Researcher: An isoleucine flanked by glutamates marks this helical site on a C4-type zinc ribbon domain-containing protein from Opitutae.

The target is: MPDPQIQKLLILQDRDVSLQKIEQELARIPQERSSIDGKISSEQANVEAARSNLKSMELQRSELDSEVQAKEATIERFRKQQLEVKKNDEYRALTQQIEQAQSEIGTLEEQEIEVLLEIDSLTETFEADKGEIELRIKDLQRLLGVLADKESNLKASVEAAQSELSAARADIDEDSLGHYDRVRKLVKRAPYIARIESHKCGGCHLRVSNEVSRDAMNAGELHYCDQCARIVYA

The starting binder, a nanobody, is: QVQLQESGGGLVQAGGSLRLSCTTSGFTSSIVSISWFRQAPGEEREFVGRIHVSYGTTRYADSVKGRFTISRDNAKNTFYLQMNSLKTEDTAVYYCAAGVRGSIKLYWGQGTQVTVSS

Modelled complex:
């Protein structure tokens, strides 16, 4: 049975560890939020990339259509010139130029139809993909709400745990607190106070000396592990 | 409003012939081209052939070249797909599609079933 001084320090350690756990969970919240926000941004970027691709193809179609219109205007000009020429050689030259422009229009319109087919295919997949992405974004936004509630609860728990820690510290004399705080600073993680079992420190799991194991049964003063400097008791 | 309606599909024996029609209505802008596509169950839509309306030039997929011919009846606003020497591989739903001046999309008919039996 540990003496009253050790019992109070064990209560202090329990409160300290409880606060540390809550603070660790709270410290992870920003990373979890950033991960969810990154997924939302990625989904939104996918929609915008698909929309931009469709607009680029619609522009390509429009450029091909403009080229066709320009060549149609050229044909009209040549047909008017044909009505005014008197020589067969000049008439035949204009006929050849009209036929060349008509061939070029055919090629451009074939390219335009192939772009229209691609636009049709991409529009079908875009509408289906957009619907699925919007559902995934909605679920991710719901998860942000769950995370915000978790953060609020953890913040309230921090306040409660801090109050309990302050109360436990107030019940302990300054000298004992000074020793506990020194051990806490030296040891990177709990426990800071450990029971000796089978001649081993419960903190570092190394064997303590026979002297320390025997002396840890004495009430009225603190004893320390030979190896790790944790406060030890029997 | 703008409508394309295919007709003339049916059941035909291999080696036979069939003529499909594509009737157009409701046009406010010029049709530039009429294309024929086909789709067999579980397959993607396949280009069959195209006619340029103003110049009358035609283009065909290699799989139907020499067997299929596209023509037009101006008085009826109707385009035809004459299918000769039909094979079982030609079994599909056949669609016509219109390319229209200034439009950002193709206009499609509802399709007509062609079934070629051996």
């Amino acid at each position: 049975m540990p003496d009253p001084q050790i019992q109070k320090l064990l209560i202090l350690q329990d409160r300290d560890v409880s606060l540390q756990k809550i603070e660790q969970e709270l410290a992870r919240i920003p990373q979890e939020r950033s991960s969810i926000d990154g997924k939302i941004s990625s989904e939104q970027a996918n929609v915008e990339a698909a929309r931009s691709n469709l607009k680029s193809m619609e522009l390509q179609r429009s450029e091909l259509d403009s080229e066709v219109q320009a060549k149609e205007a050229t044909i009209e000009r040549f047909r008017k010139q044909q009505l005014e020429v008197k020589k067969n050689d000049e008439y035949r030259a204009l006929t050849q130029q009209i036929e060349q422009a008509q061939s070029e229009i055919g090629t451009l319109e074939e390219q335009e139809i192939e772009v229209l087919l691609e636009i049709d295919s991409l529009t079908e997949t875009f509408e289906a993909d957009k619907g699925e992405i919007e559902l995934r974004i909605k679920d991710l936004q719901r998860l942000l709400g769950v995370l915000a509630d978790k953060e609020s609860n953890l913040k309230a728990s921090v306040e409660a745990a801090q109050s309990e820690l302050s109360a436990a510290r107030a019940d302990i004399d300054e000298d004992s607190l000074g020793h506990y705080d020194r051990v806490r600073k030296l040891v990177k993680r709990a426990p800071y106070i450990a029971r000796i079992e089978s001649h081993k420190c419960g903190g570092c799991h190394l064997r303590v000396s026979n002297e320390v194991s025997r002396d840890a049964m004495n009430a009225g003063e603190l004893h320390y592990c030979d190896q790790c400097a944790r406060i030890v008791y029997a | 409003q703008v409508q394309l309606q295919e007709s003339g599909g049916g059941l035909v024996q291999a080696g036979g012939s069939l003529r499909l029609s594509c009737t157009t209505s409701g046009f406010t802008s010029s049709i530039v081209s009429i294309s024929w596509f086909r789709q067999a169950p579980g397959e993607e839509r396949e280009f069959v052939g195209r006619i340029h309306v103003s110049y009358g030039t035609t283009r065909y997929a290699d799989s139907v070249k020499g067997r299929f011919t596209i023509s037009r009846d101006n008085a009826k606003n109707t385009f035809y797909l004459q299918m000769n020497s039909l094979k079982t591989e030609d079994t599909a739903v056949y669609y016509c599609a219109a390319g229209v001046r200034g439009s950002i999309k193709l206009y499609w008919g509802q399709g007509t079933q062609v079934t070629v039996s051996s």

Modeller: All structures and binding effects here are computed, and none has been tested experimentally. Numbering is sequential, without an antibody scheme, and residues are the binder's unless assigned to the target.

Researcher: Ser33 in CDR1 grazes target Ile113, and Leu106 in CDR3 rests against target Leu116 and Leu117. Are p.Ser33Tyr and p.Leu106Tyr together worth keeping?

Modeller: No, predicted binding declines sharply. No reliable pose emerges, and neither replacement can be blamed alone.

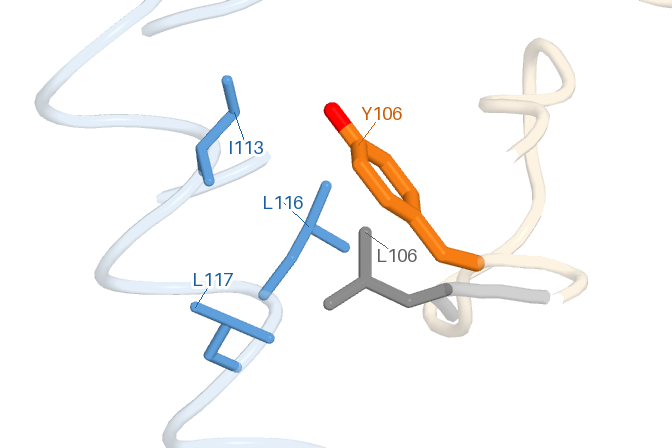
The p.Leu106Tyr site, with the old side chain gray, the new orange, and target Ile113, Leu116 and Leu117 blue. The close-ups each come from a single predicted structure, whose polar contacts are dashed; only those that persist from model to model count as bonds in the text.

Researcher: Gly102 in CDR3 hardly reaches target Arg61. Is p.Gly102Tyr tolerated without loss of affinity?

Modeller: No, predicted affinity falls. The pose is too uncertain to say why.

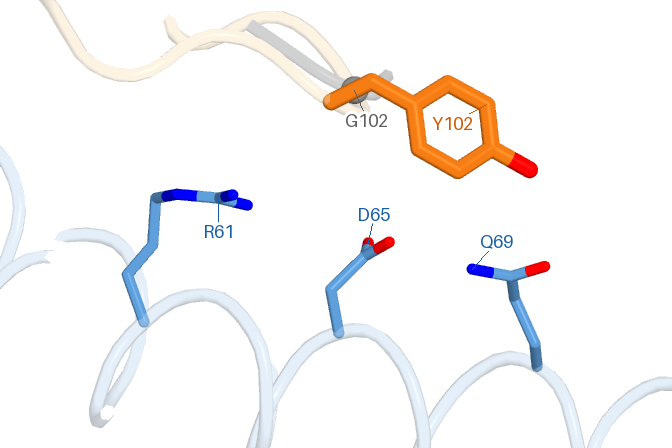
p.Gly102Tyr beside target Arg61, Asp65 and Gln69.

Researcher: Gly99 in CDR3 skims target Ile113. With p.Gly99Leu as the only difference, would binding stay the same?

Modeller: No, it is predicted to increase, so this mutant becomes the parent, the design we build on. Leucine meets target Glu109, probably filling empty space. The Ser103 backbone gains a hydrogen bond to target Arg61, though His52 loses its packing against target Glu109.

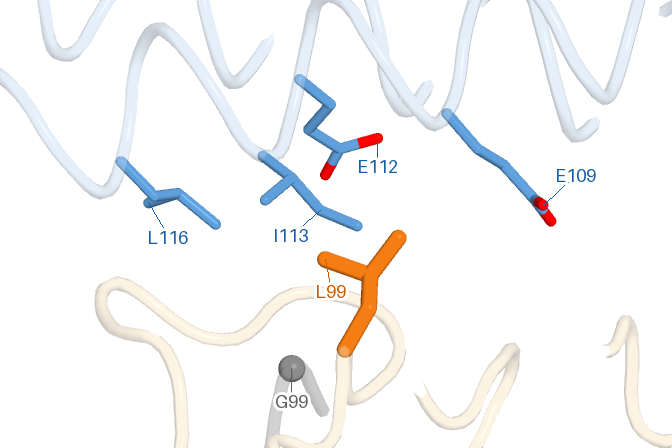
p.Gly99Leu beside target Glu109, Glu112, Ile113 and Leu116.

Researcher: Leu99 now touches target Glu109, while Ile104 in CDR3 brushes target Arg61 and Leu116. How does p.Leu99Tyr with p.Ile104Asn change binding?

Modeller: It boosts predicted binding, and both carry forward. Tyr99 hydrogen-bonds to target Asp65 and Glu112 and lies against target Glu109, Glu112, Ile113 and Leu116. Asn104 contacts target Glu58 and hydrogen-bonds to target Arg61, while Leu106 loses a contact with target Ile113. Both polar groups seem suited to this charged patch, but their contributions cannot be separated.

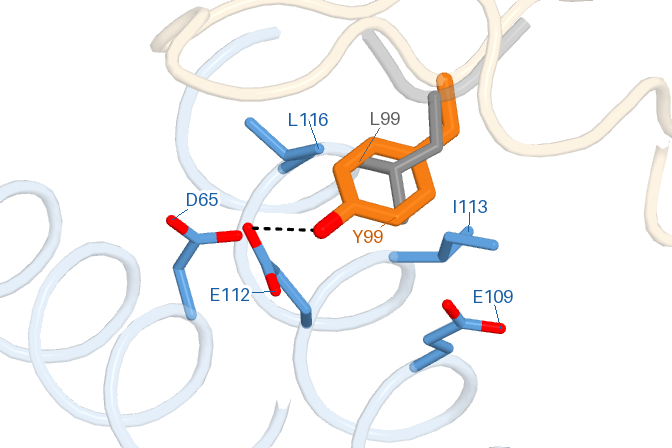
p.Leu99Tyr beside target Asp65, Glu109, Glu112, Ile113 and Leu116.

Researcher: Leu106 spans target Leu116 and Leu117. Is the p.Leu106Gln mutant a better binder than the parent?

Modeller: No, it is predicted to be poorer. Glutamine keeps only target Leu116, and its amide probably suits this greasy patch less well.

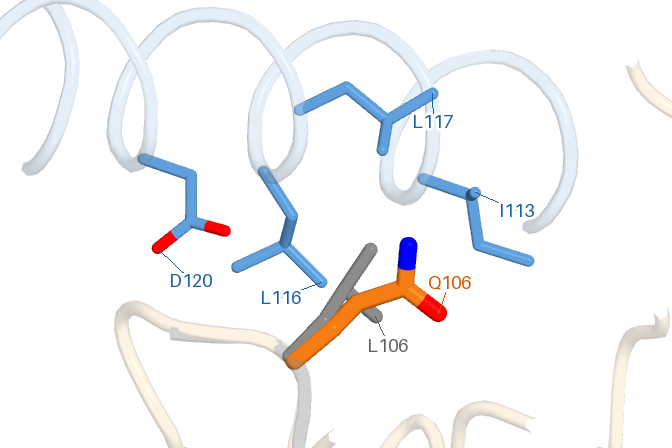
p.Leu106Gln beside target Ile113, Leu116, Leu117 and Asp120.

Researcher: Arg101 in CDR3 forms salt bridges with target Asp65 and Glu72. Would p.Arg101Tyr be worth keeping?

Modeller: No, modelled binding declines. Tyrosine touches and hydrogen-bonds to target Gln69, which apparently cannot make up for the lost charge pairing.

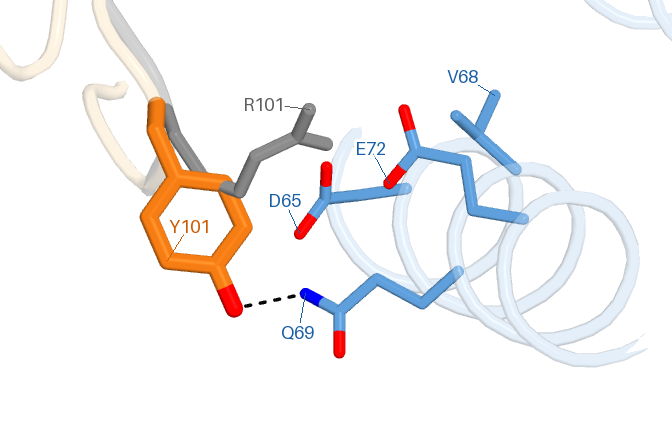
p.Arg101Tyr beside target Asp65, Gln69 and Glu72.

Researcher: His52 in CDR2 hydrogen-bonds to target Glu109. Is p.His52Tyr tolerated?

Modeller: Yes, with predicted affinity about unchanged, so the parent stays. Tyrosine lies against target Glu109 and Glu110, hydrogen-bonding to the latter, and Val32 gains contact with target Glu109. It looks like an even trade.

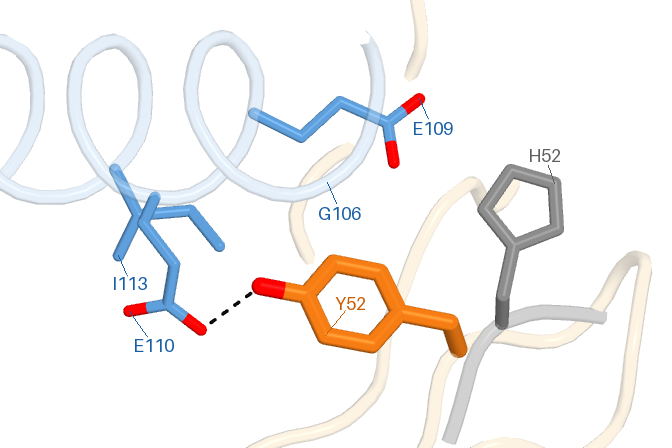
p.His52Tyr beside target Glu109 and Glu110.

Researcher: Back at Leu106, against target Leu116 and Leu117, would binding stay the same with p.Leu106Phe alone?

Modeller: No, it is expected to decrease. The ring touches target Ile113 and Leu117 but loses target Leu116, suggesting that shape matters as well as hydrophobicity.

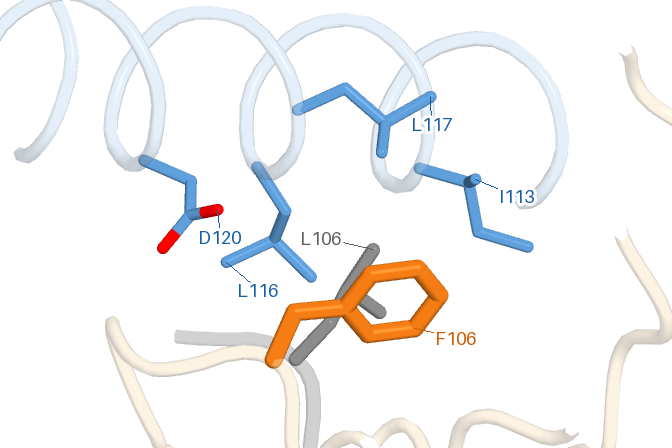
p.Leu106Phe beside target Ile113, Leu116 and Leu117.

Researcher: Given His52's hydrogen bond to target Glu109, how does p.His52Asn change binding?

Modeller: It leaves predicted binding much as it is, and histidine stays. Asparagine makes the same bond, so a hydrogen-bond donor may be enough here.

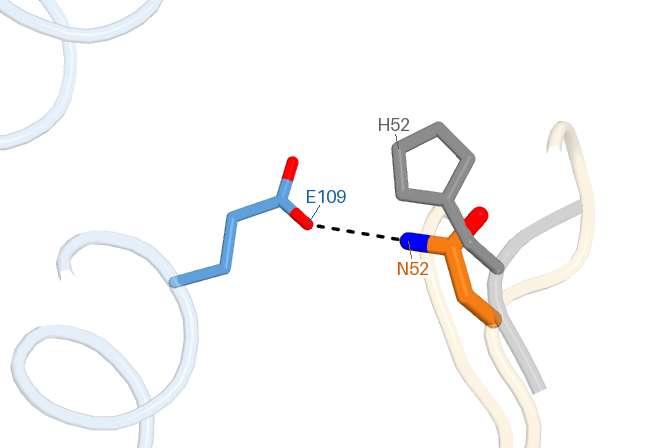
p.His52Asn beside target Glu109.

Researcher: Arg101 pairs with target Asp65 and Glu72, and Asn104 engages target Glu58 and Arg61. Does p.Arg101Tyr with p.Asn104Lys make a better binder?

Modeller: No, a far poorer one in the prediction. Tyr101 again trades its salt bridges for target Gln69, and Lys104 only skims target Arg61 and Leu116, although Leu106 gains target Ile113. The drop exceeds that for p.Arg101Tyr alone, so lysine probably adds harm, through the lost hydrogen bond or repulsion from target Arg61.

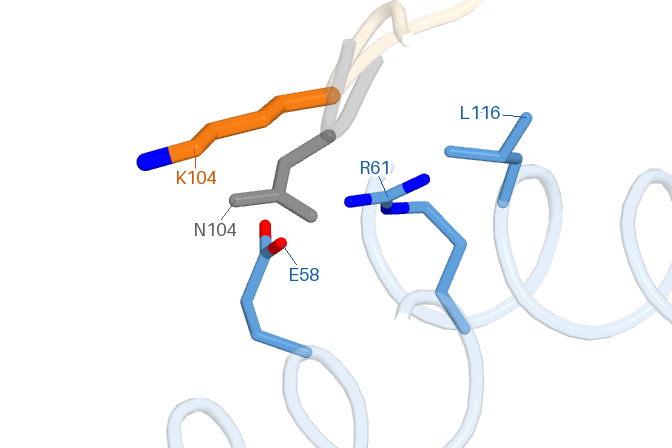
p.Asn104Lys beside target Glu58, Arg61 and Leu116.

Researcher: Would p.Leu106Pro be worth keeping, where leucine contacts target Leu116 and Leu117?

Modeller: No, computed binding declines steeply. Proline touches target Leu116 and Asp120 but loses target Leu117. Val32 gains target Glu109, while Ser103 loses its bond to target Arg61 and Asn104 its contact with target Glu58. Proline's constrained backbone may distort the loop.

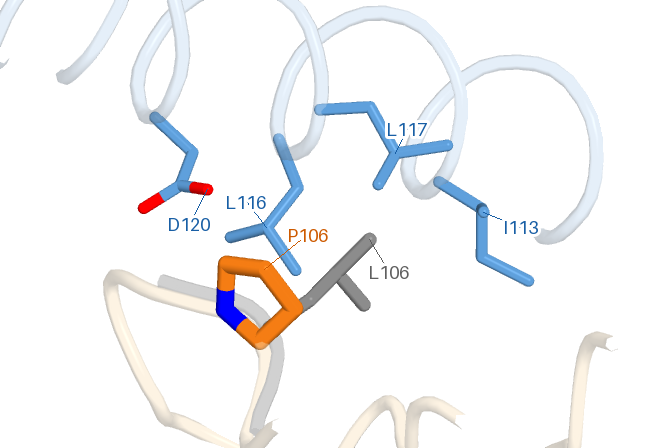
p.Leu106Pro beside target Leu116, Leu117 and Asp120.

Researcher: Lys105 in CDR3 scarcely reaches target Leu116 and Asp120. Is p.Lys105Arg tolerated?

Modeller: Yes, predicted affinity is essentially unchanged, and lysine stays. Arginine is just as peripheral and carries the same charge, which may explain it.

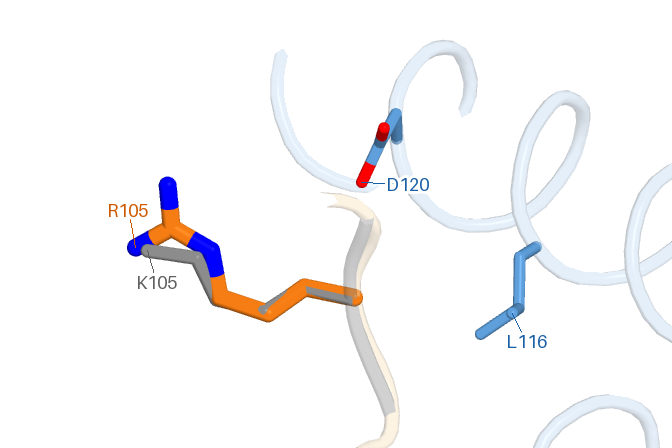
p.Lys105Arg beside target Leu116 and Asp120.

Researcher: Arg59 in CDR2 forms a salt bridge with target Glu110. With only p.Arg59Lys, would binding remain the same?

Modeller: Yes, about the same by prediction, so the parent stands. Lysine rests against target Glu110 and keeps the bridge, so either positive side chain seems to serve.

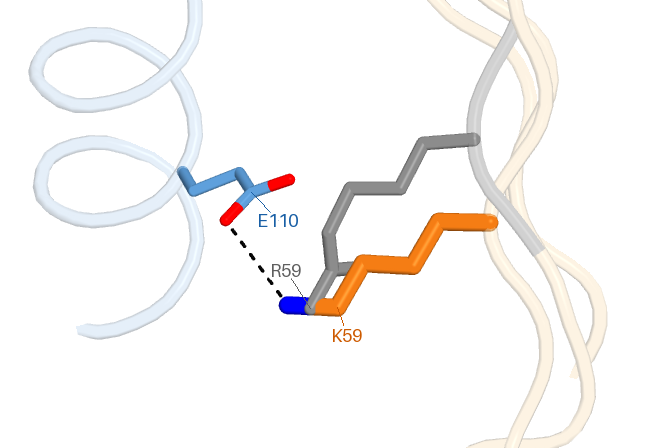
p.Arg59Lys beside target Glu110.

Researcher: Tyr55 in CDR2 leans on target Gln102. How does p.Tyr55Leu change binding?

Modeller: It boosts modelled binding, and this mutant becomes the parent. Leucine settles against target Ile75, Thr57 takes up target Gln102, and His52 gains a hydrogen bond to target Glu72 and packing against target Glu109. Arg50 loses its salt bridge to target Glu110. The smaller, nonpolar side chain may let CDR2 sit more snugly.

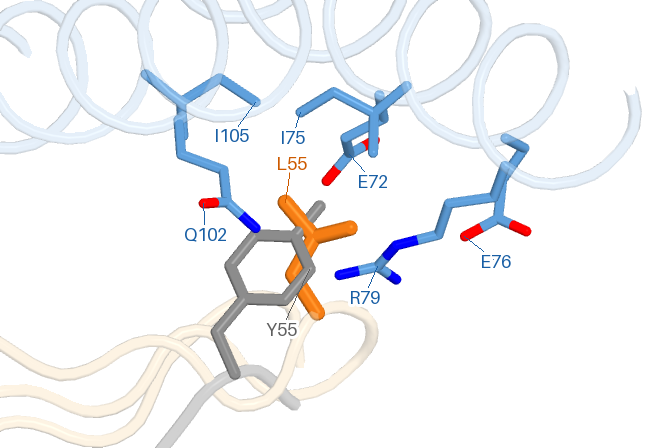
p.Tyr55Leu beside target Glu72, Ile75, Gln102 and Ile105.

Researcher: Leu55 now touches target Ile75, and Lys105 grazes target Leu116 and Asp120. Is the mutant with p.Leu55Tyr and p.Lys105Val better than the parent?

Modeller: No, it is predicted to bind less well. Tyr55 returns to target Gln102 and the new His52 and Thr57 contacts vanish, though Tyr99 gains target Glu109. Val105 merely brushes target Leu116. The previous comparison points to the reversal at position 55, while valine's own effect is unknown.

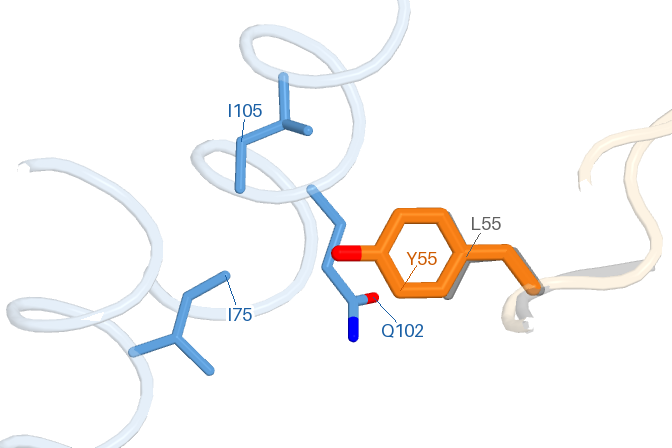
p.Leu55Tyr, with the old binder overlaid on the new pose, beside target Ile75, Gln102 and Ile105.

Researcher: Which design ranks highest overall?

Modeller: The one carrying p.Tyr55Leu, p.Gly99Tyr and p.Ile104Asn. It is predicted to bind far better than the start, with moderate confidence in its interface.

Its sequence is: QVQLQESGGGLVQAGGSLRLSCTTSGFTSSIVSISWFRQAPGEEREFVGRIHVSLGTTRYADSVKGRFTISRDNAKNTFYLQMNSLKTEDTAVYYCAAYVRGSNKLYWGQGTQVTVSS

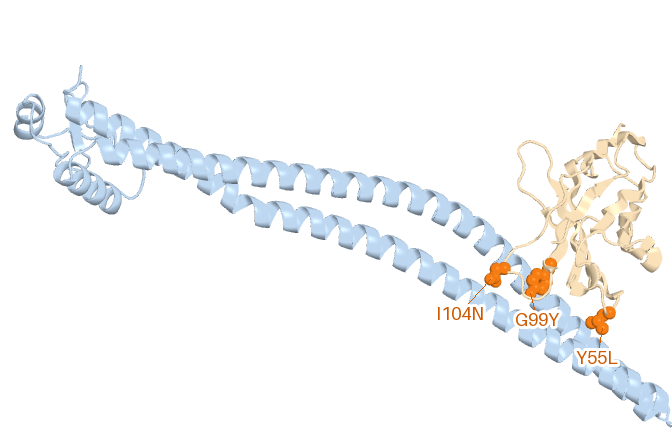
The final complex, target pale blue and binder pale orange, with side chains that differ from the start as orange spheres.

Researcher: What does this target want from a binder?

Modeller: The predictions favor a CDR3 that matches the charged patch: Tyr99 hydrogen-bonding to target Arg61, Asp65 and Glu112, positive Arg101 pairing with target Asp65 and Glu72, and neutral Asn104 joining the Ser103 backbone at target Arg61. The hydrophobic patch of target Ile113, Leu116 and Leu117 suits Leu106, with framework Trp108 alongside. In CDR2, they favor leucine over tyrosine at 55, a hydrogen-bond donor at 52 and either arginine or lysine at 59. They disfavor tyrosine at 101 or 102, probably lysine at 104, and glutamine, phenylalanine or especially proline at 106.